Biochemist: The target is a bacterial protein containing a 3-hydroxyacyl-CoA dehydrogenase C-terminal domain: MFGVADFQDIDRAAKGALRHPMGPFELMDLVGVDVAYLVRMAEYEQTGDEASKPHPVLAAKYATGDYGRKTGKGWYDYSE

The starting nanobody, numbered sequentially along its chain, is: EVQLVESGGGLVQAGGSLRLSCVASGINVGLAMLAWYRQPPGNERDWVATIALGLIEYADSVKGRFTVSRDNAKNTLYLQMNSLEPEDTATYYCWDMFRDIWGQGTLVTVSS

Modelled complex:
Amino acid sequence: MFGVADFQDIDRAAKGALRHPMGPFELMDLVGVDVAYLVRMAEYEQTGDEASKPHPVLAAKYATGDYGRKTGKGWYDYSE
Amino acid sequence: EVQLVESGGGLVQAGGSLRLSCVASGINVGLAMLAWYRQPPGNERDWVATIALGLIEYADSVKGRFTVSRDNAKNTLYLQMNSLEPEDTATYYCWDMFRDIWGQGTLVTVSS
Repeated sequence: MFGVADFQDIDRAAKGALRHPMGPFELMDLVGVDVAYLVRMAEYEQTGDEASKPHPVLAAKYATGDYGRKTGKGWYDYSE
Repeated sequence: EVQLVESGGGLVQAGGSLRLSCVASGINVGLAMLAWYRQPPGNERDWVATIALGLIEYADSVKGRFTVSRDNAKNTLYLQMNSLEPEDTATYYCWDMFRDIWGQGTLVTVSS
């Protein structure tokens, strides 16, 4: 499992292959990593679907408090 | 099981309007990161719009003409398309970005 190390490649594929203006991890940083985590937890609690559980890498990121642009750091660094 | 099902496509004259629906099951539309894409005949899928909670973004080619909305009670994502042009002809898909799940698509044909 290479979620943290691979997130940049996932974003490049979404932007390159699907021409999305922003990768899913960049979008999480814009919306908020806390929001992305809580959305998945709410759905998991509502549906019971194990596939909806936040990925352990996302849960670990949530625990850091680095929630994206609003905190200056998320998956990517926005401190400047 | 997560499923997305698009509907509402059809034939419409240029300048007309059409509303597409994406009915979801197994996910909460109000909490999901969802996008609309379109694939013109013989071409690649092109991004149309994205909704992620309070964030809504549109491709430049559709700004001012298309509006994304959702109805949480019906667990449905909508794409309202106004001022349609022949170049809007495509199969339209909804996409759950985080789950990487696509609907089967609904065809929109805009005649001149």

What does the site look like?

Structural biologist: All structures and binding outcomes here are computed, with no experimental measurements behind them. The target offers a hydrophobic helical surface, including L18, P24, L27, M28, V31 and V39, beside a loop carrying R19, H20 and P21. The nanobody's CDRs cover the helices, while its framework meets L18 and the loop, with E44 and D46 forming salt bridges to target R19. Each mutant is compared with the parent, the best design so far.

Biochemist: M97→T in CDR3 would impair recognition of the target. True?

Structural biologist: True, predicted recognition suffers. M97 lies against target H20, P24 and L27, and the mutant has no reliable docking arrangement. Threonine is probably too short and polar to fill that space.

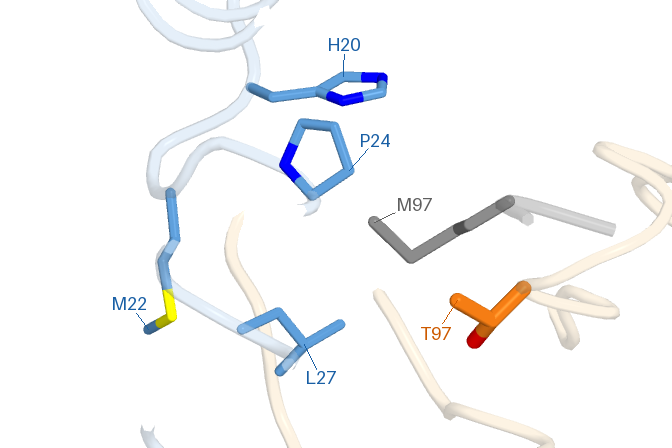
M97→T near target H20, M22, P24 and L27, with the old side chain gray, the new one orange and target residues blue. These views use one predicted model apiece and draw its polar contacts as dashes; the text goes by what most predictions agree on, which may be fewer bonds.

Biochemist: Does binding get worse or better with A32→I in CDR1?

Structural biologist: Neither, by prediction. Alanine only grazes target V39, and isoleucine finds no lasting partner, although binder A52 picks up target L27.

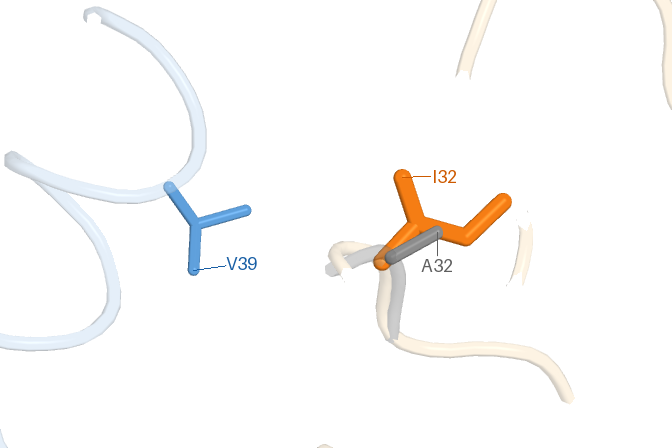
A32→I beside target V39.

Biochemist: If N28→G were built, also in CDR1, would it beat the parent?

Structural biologist: Probably not; they are predicted to be even. Hydrogen bonds to target E43 and Q46 disappear, while contacts elsewhere come and go. Those bonds seem dispensable, perhaps because water can replace them.

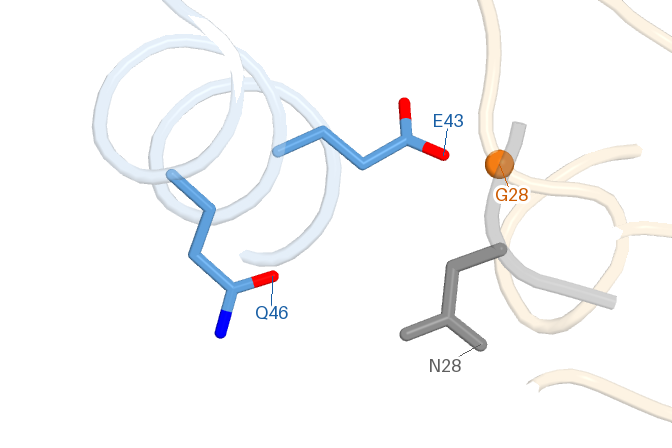
N28→G with target E43 and Q46.

Biochemist: Does N28→F + F98→V make it bind better?

Structural biologist: No, computed binding is worse, and the pose becomes uncertain. In the parent, CDR3's F98 rests on target M28 and R40. Valine may be too small there, or phenylalanine may sit badly in N28's polar surroundings; the pair cannot tell us which.

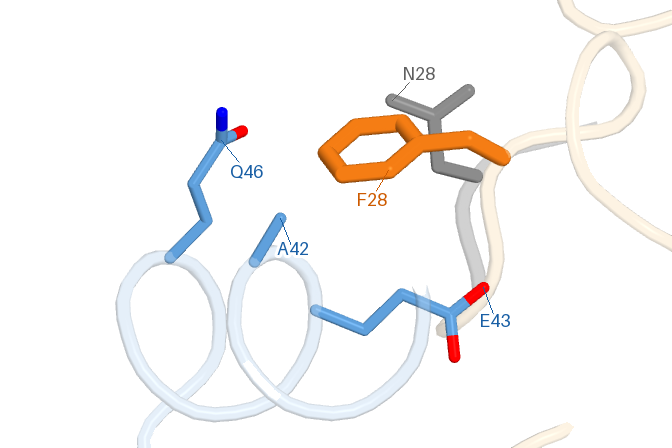
N28→F, one of the two substitutions, near target A42, E43 and Q46.

Biochemist: L31→Y + A32→Y in CDR1 would hurt recognition. True?

Structural biologist: Not true; predicted recognition holds steady. Y31 keeps leucine's contact with target V39 and adds E43, and Y32 reaches target R40. Binder R99 loses its salt bridge to target E43, so gains and losses may cancel.

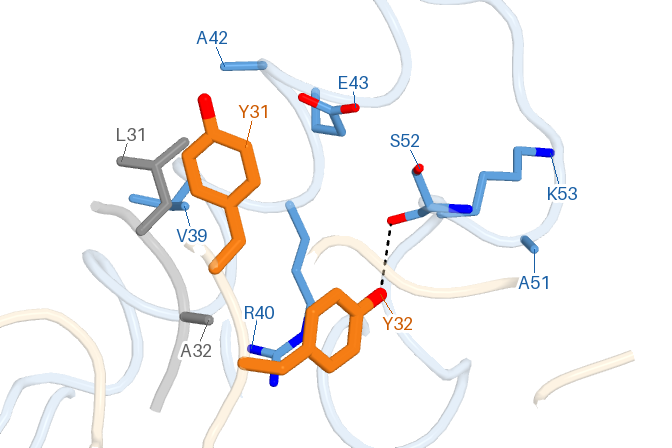
L31→Y + A32→Y among target V39, R40, A42, E43, A51, S52 and K53.

Biochemist: Is binding worse or better with E57→F in CDR2?

Structural biologist: Much better in the prediction, so this becomes the parent. Glutamate has no stable partner, whereas phenylalanine lies against target H20, P21 and L27. Replacing an idle charge with a ring plausibly buries that largely nonpolar patch. Binder A52 also gains target L27, and F98 gains target P24 and F25, though R99's salt bridge goes.

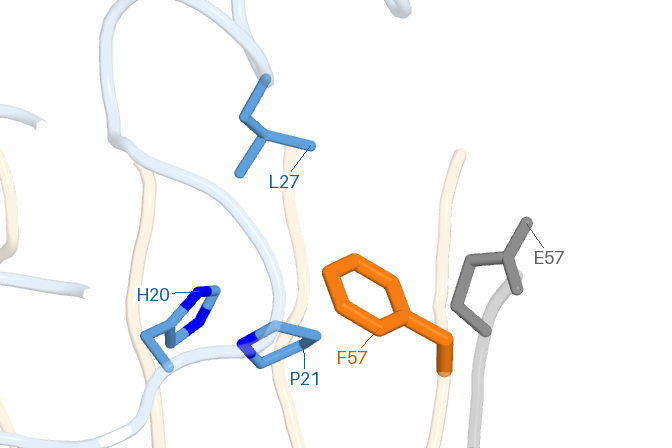
E57→F with target H20, P21 and L27.

Biochemist: Would G26→T in CDR1 outdo this parent?

Structural biologist: Probably not; it is expected to fall short. Glycine just brushes target A51, and threonine makes no consistent contact. The contacts don't explain the loss, though the loop may need glycine's flexibility.

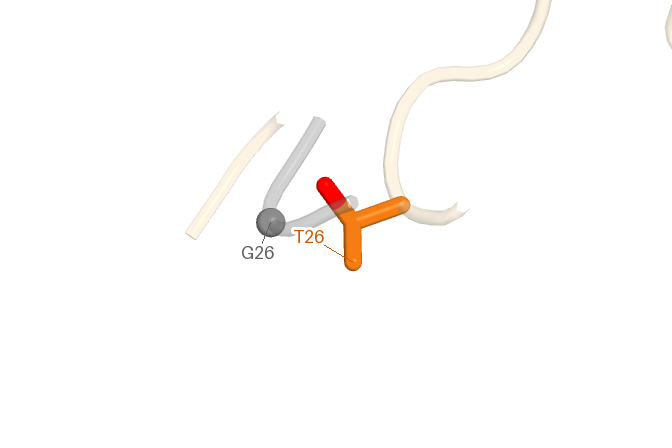
G26→T, with no target residue close enough to draw.

Biochemist: Does M97→D + F98→I improve binding?

Structural biologist: No, predicted binding is far worse, with no dependable pose. The parent's two side chains cover target H20, P24, F25, L27 and M28. Burying aspartate there should be costly, but losing the ring could also contribute.

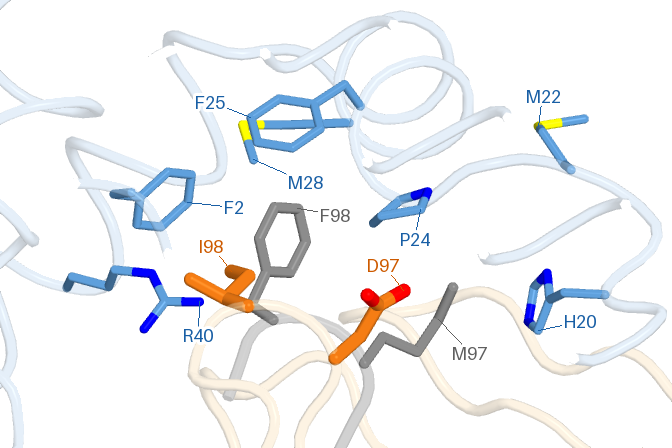
M97→D + F98→I near target F2, H20, M22, P24, F25, M28 and R40.

Biochemist: M97→Y would impair recognition. True?

Structural biologist: True, and the predicted loss is large. Tyrosine keeps methionine's partners and adds hydrogen bonds to the backbone of target M22 and G23. But the pose shifts: binder Y37 and F57 lose their packing on target H20, even as F57 finds M22 and L30. The rigid ring apparently fits only by displacing the nanobody.

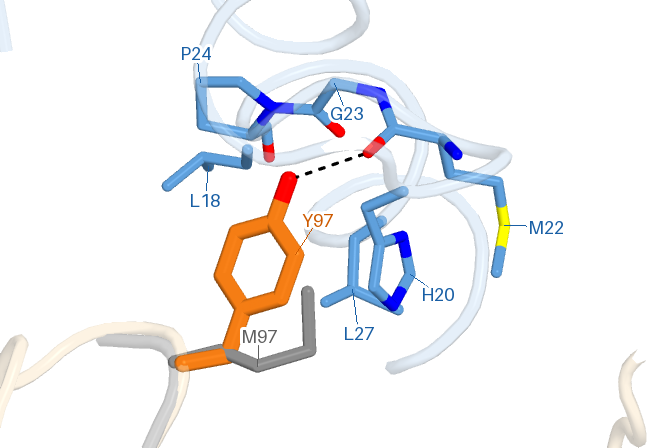
M97→Y, with the old binder laid onto the new pose, near target L18, H20, M22, G23, P24 and L27.

Biochemist: Which way does binding go with F98→H?

Structural biologist: Most likely neither way, as modelled. Histidine retains target P24, F25 and M28, adds F2 and hydrogen-bonds to P24's backbone. Meanwhile binder F57 loses target H20 and P21, which may offset that.

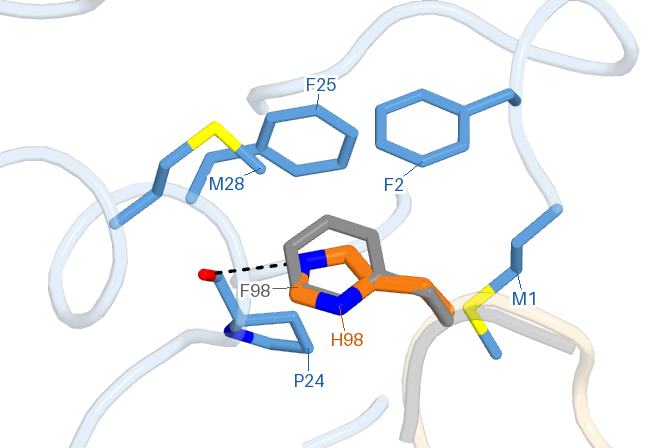
F98→H with target M1, F2, P24, F25 and M28.

Biochemist: Supposing M97→V were built, would it beat the parent?

Structural biologist: No, it is predicted to fall short. Valine reaches only target L27, giving up H20 and P24. The pose moves, and binder Y37 loses its packing and hydrogen bond with target L18. Being hydrophobic seems insufficient without methionine's reach.

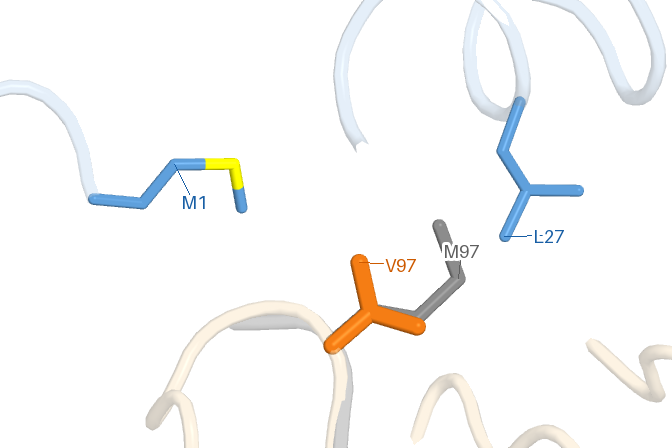
M97→V, with the old binder laid onto the new pose, near target M1 and L27.

Biochemist: Does F98→L + D100→W in CDR3 strengthen binding?

Structural biologist: Yes, predicted binding goes up, and both substitutions enter the parent. L98 gives up target P24, keeps F25 and M28, and forms a backbone-to-backbone hydrogen bond with F2. D100 has no regular partner, but W100 spreads across target M1, I10, A13, A14 and L18. That nonpolar patch suits a broad ring, although neither substitution can be credited alone.

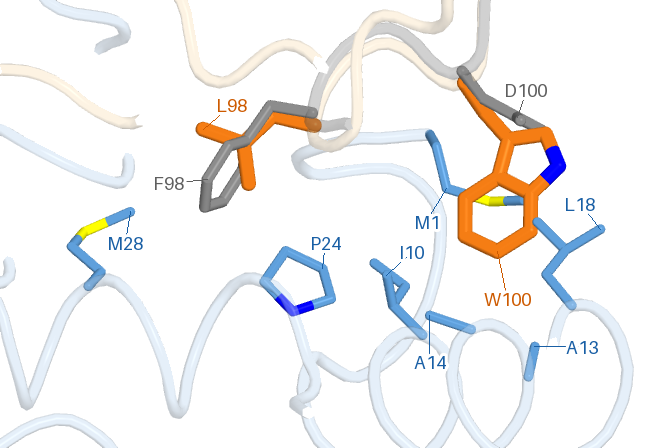
F98→L + D100→W with target M1, I10, A13, A14, L18, P24 and M28.

Biochemist: L55→I in CDR2 would weaken recognition. True?

Structural biologist: Not true; computed recognition is about the same, so leucine stays. Both isomers sit against target L30 and V31, which seem to accept either shape.

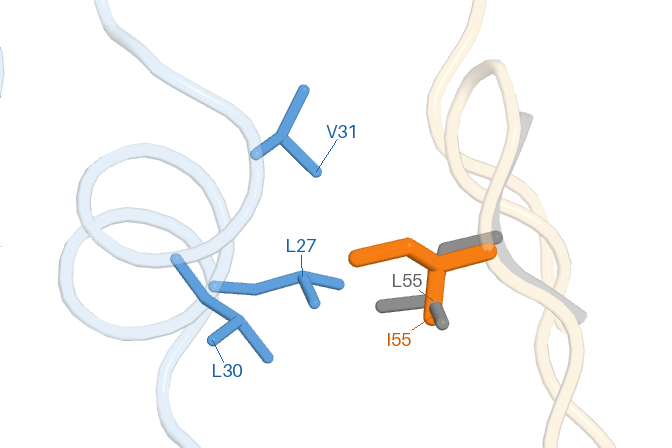
L55→I beside target L27, L30 and V31.

Biochemist: Does binding get worse or better with N28→L + M97→N?

Structural biologist: Far worse, by prediction, and no trustworthy pose emerges. In this parent N28 only skims target E43 and S52, whereas M97 still nestles against H20, P24 and L27. The other results at 97 make the short, polar asparagine the likelier cause, though it isn't isolated here.

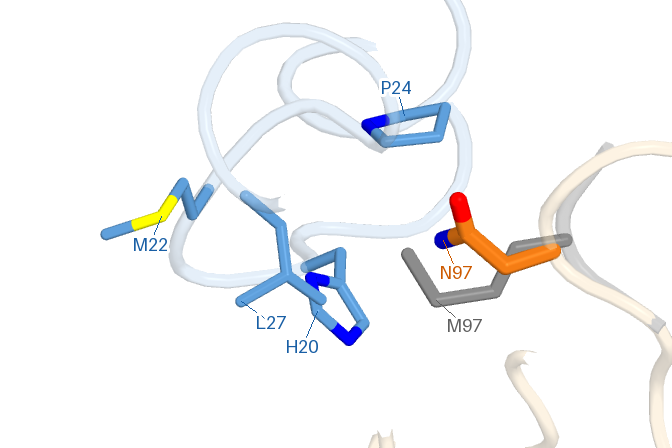
M97→N, from the paired mutant laid onto the earlier design's pose, near target H20, M22, P24 and L27.

Biochemist: Would M33→F in CDR1 beat the parent?

Structural biologist: Most likely, yes; predicted binding improves, making it the new parent. Methionine touches target P24 and L27, while phenylalanine touches L27 and M28. It trades one partner for another, so the gain may come from a flat, less flexible side chain fitting this helix more snugly.

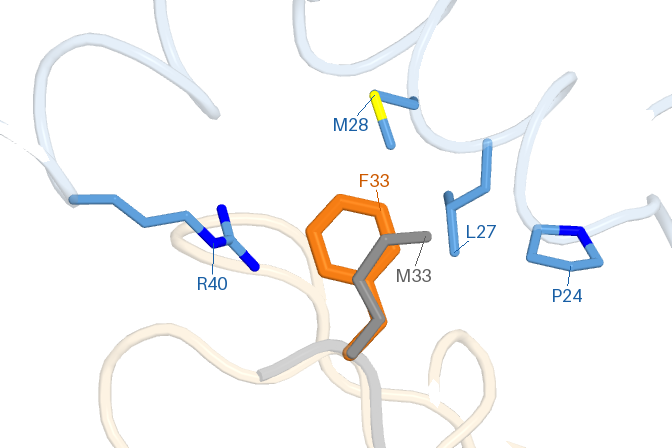
M33→F with target P24, L27, M28 and R40.

Biochemist: Does L31→D make it bind better?

Structural biologist: No, modelled binding stays about level, and leucine is kept. Aspartate loses target V39, E43 and S52 but preserves the packing and backbone hydrogen bond with R40. The nearby positive charge may compensate, though no salt bridge appears.

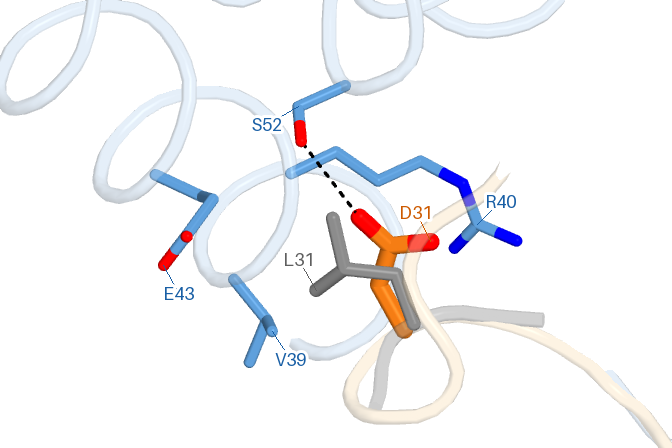
L31→D near target V39, R40, E43 and S52.

Biochemist: W95→V in CDR3 would impair recognition. True?

Structural biologist: True, predicted recognition drops sharply. Tryptophan rests on target L18, which valine cannot hold. Binder M97, L98 and W100 also lose target P24, F2 and M1, respectively, suggesting that the big ring braces CDR3.

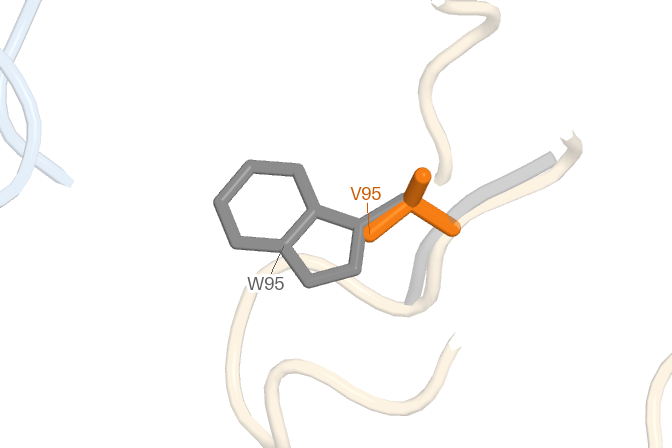
W95→V, with the old binder laid onto the new pose and no target residue close enough to draw.

Biochemist: Which design comes out best overall?

Structural biologist: The one carrying M33→F + E57→F + F98→L + D100→W, with a confidently modelled interface and far better predicted binding than the start: EVQLVESGGGLVQAGGSLRLSCVASGINVGLAFLAWYRQPPGNERDWVATIALGLIFYADSVKGRFTVSRDNAKNTLYLQMNSLEPEDTATYYCWDMLRWIWGQGTLVTVSS

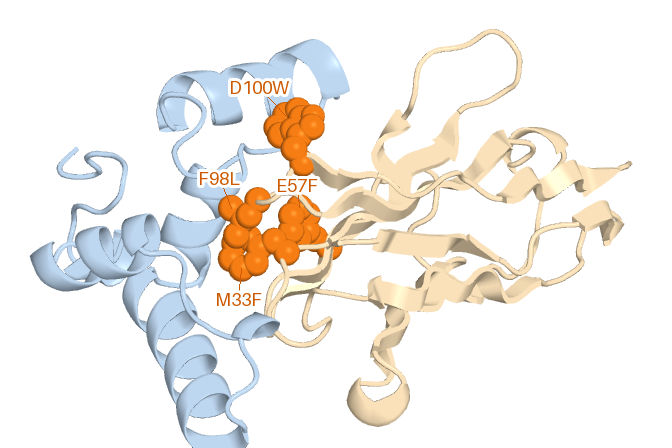
The final complex, with the target pale blue, the binder pale orange and side chains that differ from the start as orange spheres.

Biochemist: So what does this target want from a binder?

Structural biologist: The predictions favor well-fitted hydrophobic coverage: F57 on target H20, P21 and L27, F33 on L27 and M28, and, as a pair, L98 by F2 and M28 with W100 on the patch around I10 and L18. They favor keeping W95 large and M97 long, flexible and nonpolar. The framework's contacts with target L18, R19 and H20 persist in the best design, though no substitution probes them directly.

Binder positions 28, 31, 32 and 55 tolerate some changes without predicted gain. Avoid shrinking W95, putting threonine at 26, or giving 97 a short, polar or bulky aromatic side chain. Extra hydrogen bonds seem a poor trade when they come with a displaced pose.